Biochemist: The target is the alphaproteobacterial nucleoid-associated protein DBW65_00965: MKNMLNMLKQAQEMKSNFAKLKQNIENTFFFGESSDGFVKVKVNGKGLLVDLSILYEDNNSMDQVEESVKYAYSDAKKKSDEFCESEMNKATGGMSLPFDMKSFL

The starting antibody Fv is: VH: EVQLVESGGGLVQPGGSLRLSCSASGFTFSDYFMHWVRQVPGKGLVWISFTNPDGSRTAYADSVRGRFIISRDNAKNTLYLEMNNLRGEDTAVYYCARSSAEDYDWGQGTLVTVSS VL: DIQLTQSPDSLAVSLGERATINCKSSQSFRLLRPAESLLNWYQQRPGQPPRLLIHWGSERASGVPDRFSGSGFGTDFTLTITSLQAEDVAIYYCQQDVRGRLTFGQGTKLEIK

Where do they meet?

Structural biologist: Mainly on the target's strands, around F31, K40, K42, D51 and S53, with adjoining loops and a helix bearing Y71, D75 and K79. H: and L: mark the binder's heavy and light chains, numbered sequentially; unprefixed residues are the target's. All structures and binding effects are computed estimates, untested by experiment.

Biochemist: Take H:F33Y + H:A101G + L:F29Y + L:R30K. The original residues respectively touch the S35–G37 loop, F31–E33, L55 and D51. True or false: this design is predicted to outperform the starting one, our incumbent.

Structural biologist: False, it is predicted to underperform. No reliable pose emerges, and no single replacement can be blamed.

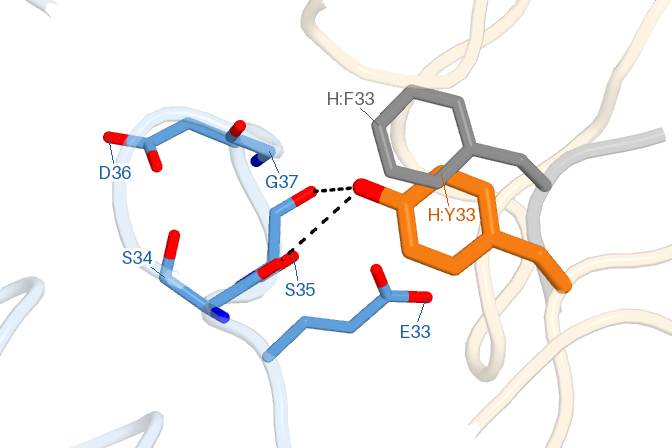
H:F33Y near E33–G37, with the old side chain gray, the new one orange and target residues blue. Throughout, dashed lines are the polar contacts of just the one model drawn; the text goes by what most predictions agree on, which may be fewer bonds.

Biochemist: Evaluate H:N52L + L:R33H. H:N52 hydrogen-bonds to the S35 backbone, and L:R33 forms a salt bridge with D51.

Structural biologist: No discernible effect on predicted affinity. Leucine rests against D36, while histidine only grazes L52 and S53. A new bond from L:S37 to S53 may help offset the lost polar contacts.

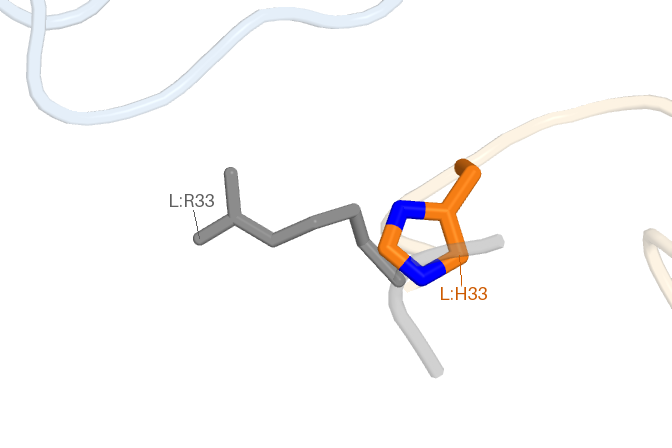
L:R33H, with the old binder laid onto the new pose and no target residue close enough to draw.

Biochemist: Does L:E59W + L:V98F weaken the interaction? L:E59 touches F31 and pairs with K42; L:V98 brushes L55.

Structural biologist: No, the modeled interaction is essentially unaffected. Tryptophan lies against F29, F31 and K42, and phenylalanine against L55 and E57. Extra packing perhaps just compensates for the missing salt bridge.

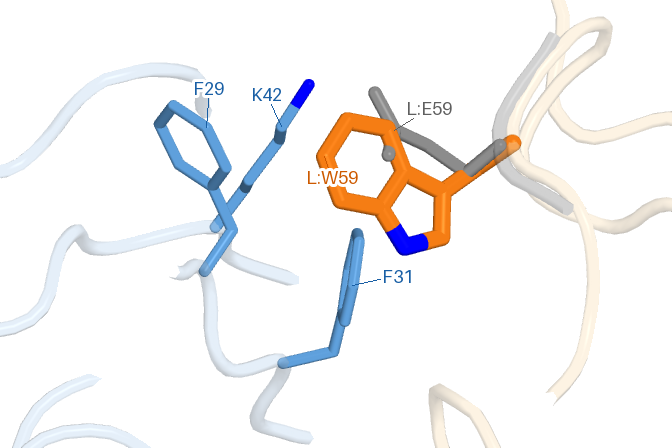
L:E59W with F29, F31 and K42.

Biochemist: L:W56, in CDR-L2, covers F31, K40, V41 and K42 and hydrogen-bonds to D51. True or false: L:W56Y would beat the incumbent.

Structural biologist: False, it is predicted to fall far behind, with no dependable pose. Tyrosine's smaller ring probably cannot cover that patch while reproducing the indole's hydrogen bond.

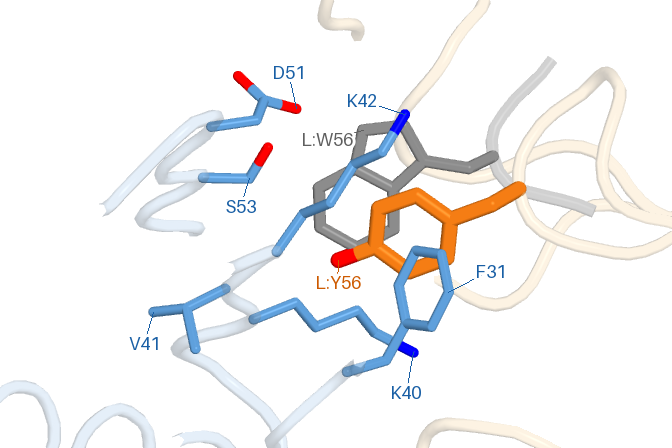
L:W56Y with F31, K40–K42, D51 and S53.

Biochemist: Evaluate H:A101V. This CDR-H3 alanine sits against F31 and G32, its backbone bonded to E33.

Structural biologist: Predicted affinity hardly changes. Valine keeps those contacts and extends to K40, while others shuffle elsewhere. The backbone bond, available to either residue, may matter more than added bulk.

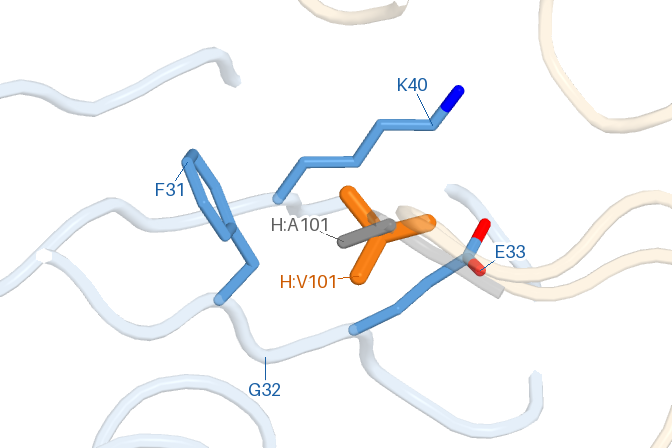
H:A101V with F31, G32, E33 and K40.

Biochemist: Does H:R57H + L:W56L weaken binding? H:R57 bonds to the D36 backbone, and L:W56 spans the strands from F31 to D51.

Structural biologist: Yes, predicted binding weakens sharply, and the pose becomes uncertain. Leucine lacks both a broad ring and a side-chain hydrogen-bond donor, which makes it a suspect, though histidine may contribute.

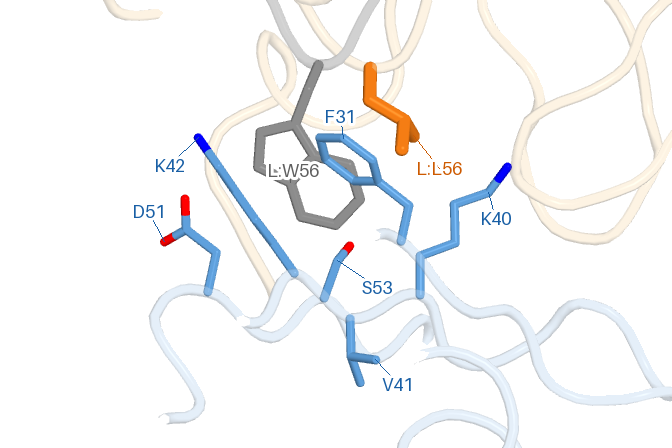
L:W56L with F31, K40–K42, D51 and S53.

Biochemist: H:Y104 hydrogen-bonds to K40. True or false: H:Y104F would outperform the incumbent.

Structural biologist: False, the two are predicted to tie. Without the hydroxyl, the ring makes no lasting target contact, so that bond appears dispensable.

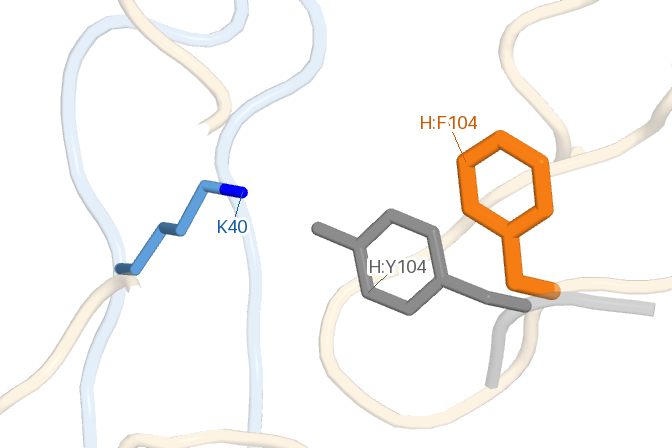
H:Y104F with K40.

Biochemist: Evaluate H:P53T + L:R30F + L:E36H + L:E59K. H:P53 touches S35, L:R30 pairs with D51, L:E36 sits near that same acid, and L:E59 meets F31 and K42.

Structural biologist: Predicted affinity drops steeply, leaving no trustworthy pose. Lysine facing K42 could turn attraction into repulsion, and phenylalanine cannot pair with D51, but the effects are inseparable.

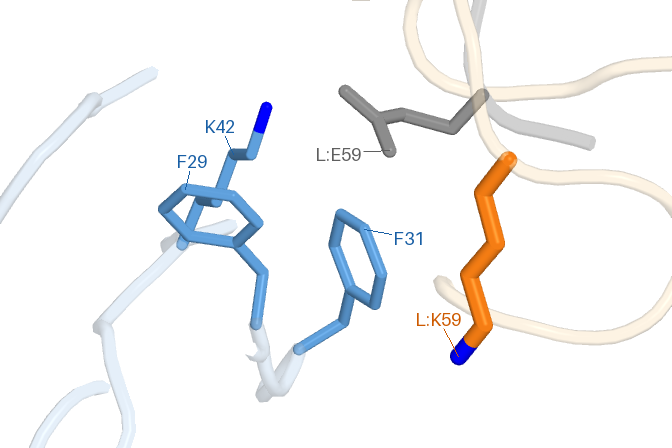
L:E59K with F29, F31 and K42.

Biochemist: Does L:D97E weaken the interaction? This CDR-L3 aspartate forms a salt bridge with K40, close to the like-charged E33.

Structural biologist: Yes, greatly, in the prediction, and no arrangement is convincing. Charge is conserved, so length is the likely problem: an extra methylene could misplace the carboxylate relative to K40 or push it toward E33.

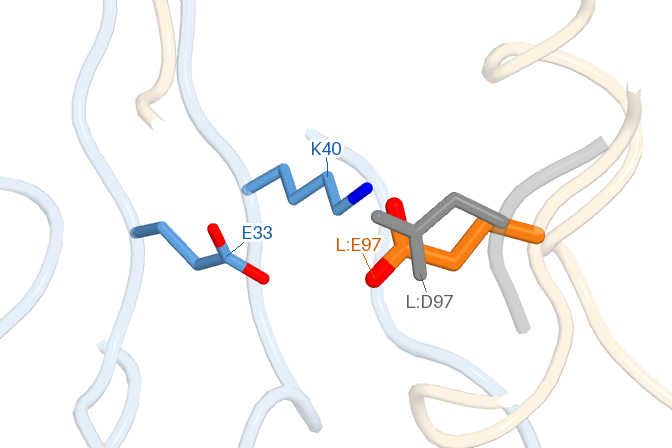
L:D97E laid onto the earlier design's pose, with E33 and K40.

Biochemist: H:E102 touches F31 and pairs with K79; L:L38, in CDR-L1, rests on K40 and S53. True or false: H:E102D + L:L38W would outperform the incumbent.

Structural biologist: True, it is predicted to, and it becomes the incumbent. Aspartate keeps both contacts, while tryptophan adds L55 and a hydrogen bond to S53. The pose shifts, drawing more of CDR-L1 onto S53 and loosening the heavy chain's hold on S35 and G37. An indole plausibly suits this partly greasy, partly polar surface, though both replacements arrive together.

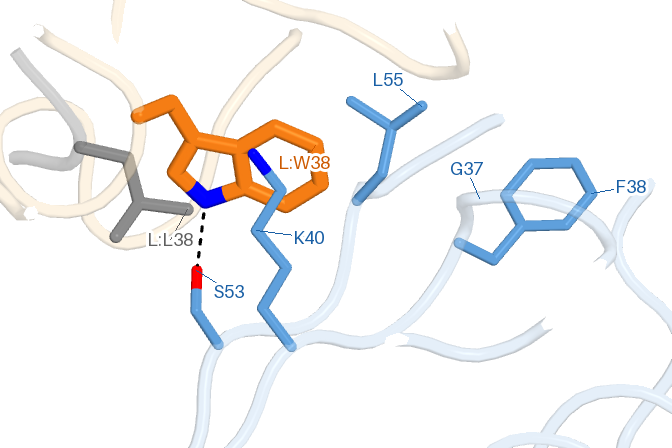
L:L38W with G37, F38, K40, S53 and L55.

Biochemist: Evaluate H:S100W. This CDR-H3 serine only skims E33.

Structural biologist: Predicted affinity increases, so this design takes over. Tryptophan reaches across E33 and S35 to Y71 and D75 on the helix, hydrogen-bonding to D75. It apparently fills space serine leaves unused, outweighing the loss of H:D102's salt bridge with K79.

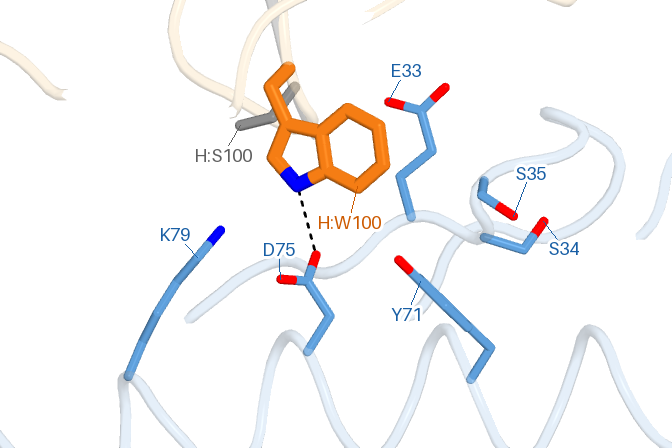
H:S100W with E33–S35, Y71, D75 and K79.

Biochemist: Does the reversal H:D102E weaken binding? The aspartate now contacts just F31.

Structural biologist: No, modeled binding is essentially unaffected, and aspartate stays. Glutamate restores the K79 bridge, which therefore seems worth little. That also points to L:L38W as the source of the earlier pair's gain.

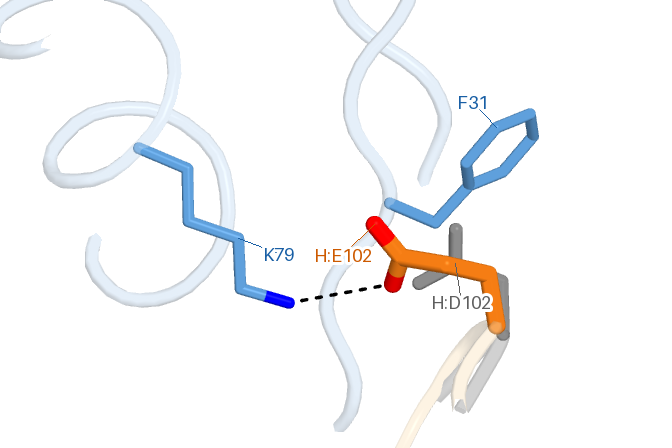
H:D102E with F31 and K79.

Biochemist: L:L39 has no persistent target contact. True or false: L:L39M would beat the incumbent.

Structural biologist: False, the prediction is a tie. Methionine does not engage the target either, which probably explains it.

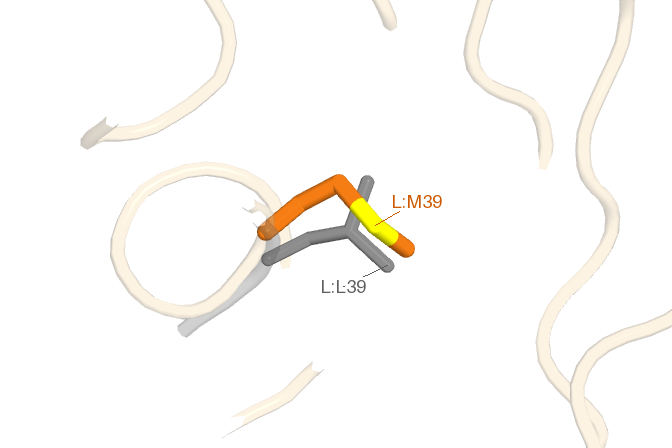
L:L39M, with no target residue near enough to draw.

Biochemist: Evaluate H:R57N + L:W56E. H:R57 now only brushes S35 and D36, while L:W56 retains its broad footprint and D51 bond.

Structural biologist: Predicted affinity decreases. Asparagine makes no stable contact, glutamate touches only F31, and L:W38 loses its S53 bond. Stripping the indole from the strands and putting an acid near D51 are likely causes, though not isolated here.

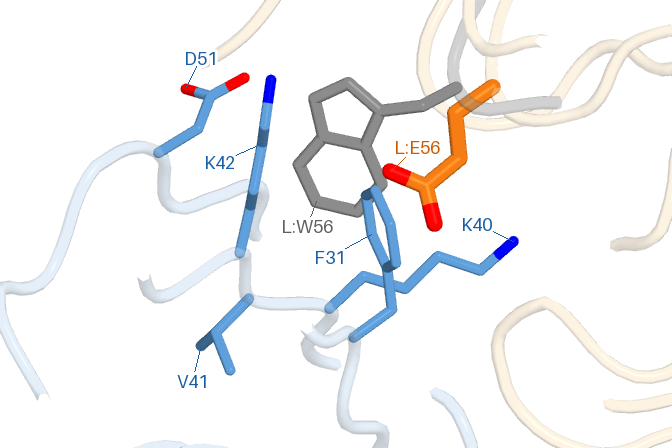
L:W56E with F31, K40–K42 and D51.

Biochemist: Does H:F33H + H:A101S + L:R30S + L:W56Y weaken binding? H:F33 grazes S35, H:A101 meets F31–E33, L:R30 now touches Y56 and pairs with D58, and L:W56 still covers the strands.

Structural biologist: Yes, predicted binding is much weaker, with no credible pose. L:W56Y is damaging alone in the starting design and could suffice here, so the other replacements cannot be judged.

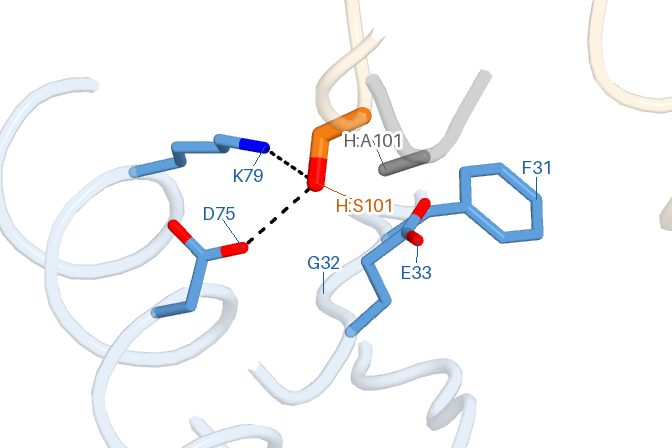
H:A101S with F31–E33, D75 and K79.

Biochemist: Consider H:P53Q + L:P34S + L:S37A + L:V98Y. H:P53 now has no regular contact, L:P34 skims D51–S53, L:S37 bonds to S53, and L:V98 rests on L55. True or false: this design would outperform the incumbent.

Structural biologist: True, it is predicted to, and all these replacements are kept. H:Q53 hydrogen-bonds to S35, and H:R57 bonds to the backbone of S35 and D36. L:S34 bonds to D51 and, through its backbone, S53, while L:A37 gives up its predecessor's bond. L:Y98 keeps L55 and bonds to E57. Matching the site's polar edges probably helps, but no replacement earns individual credit.

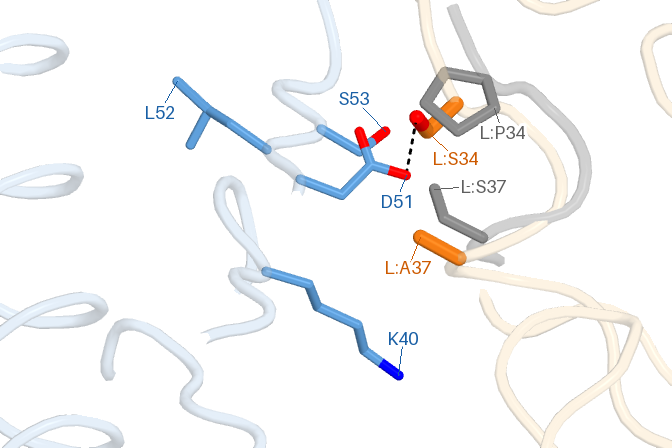
L:P34S + L:S37A with K40, D51, L52 and S53.

Biochemist: Which design is best overall?

Structural biologist: That last one, carrying H:P53Q + H:S100W + H:E102D + L:P34S + L:S37A + L:L38W + L:V98Y. It has a confidently modeled interface and is predicted to bind far better than the start.

Its sequence is: VH: EVQLVESGGGLVQPGGSLRLSCSASGFTFSDYFMHWVRQVPGKGLVWISFTNQDGSRTAYADSVRGRFIISRDNAKNTLYLEMNNLRGEDTAVYYCARSWADDYDWGQGTLVTVSS VL: DIQLTQSPDSLAVSLGERATINCKSSQSFRLLRSAEAWLNWYQQRPGQPPRLLIHWGSERASGVPDRFSGSGFGTDFTLTITSLQAEDVAIYYCQQDYRGRLTFGQGTKLEIK

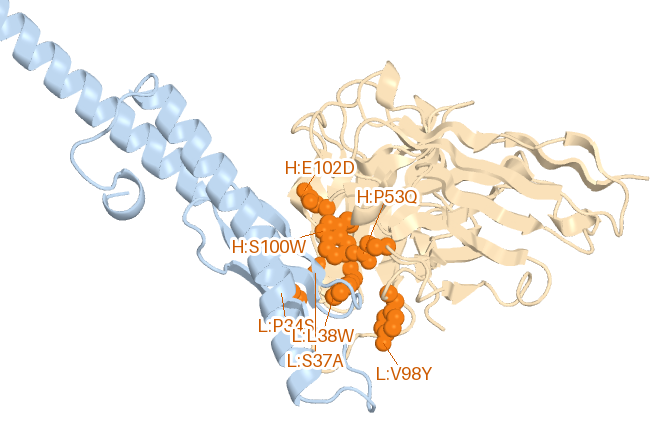
The final complex, with target pale blue, binder pale orange and side chains differing from the start as orange spheres.

Biochemist: So what does this target want from a binder?

Structural biologist: The predictions favor tryptophans that combine broad packing with a hydrogen bond: L:W56 over F31 and K40–K42, bonded to D51; L:W38 over F38–K40 and L55, bonded to S53; and H:W100 against Y71, bonded to D75. They also favor alanine or valine at H:101, with its backbone bonded to E33, and, as a group, polar partners for S35, D51 and E57 at H:53, L:34 and L:98.

Restoring the K79 salt bridge or adding bulk at H:101 brings no predicted gain, and the H:Y104 hydroxyl looks optional. The models argue against replacing L:W56 or lengthening L:D97, even conservatively, and more tentatively against a positive charge at L:59, opposite K42.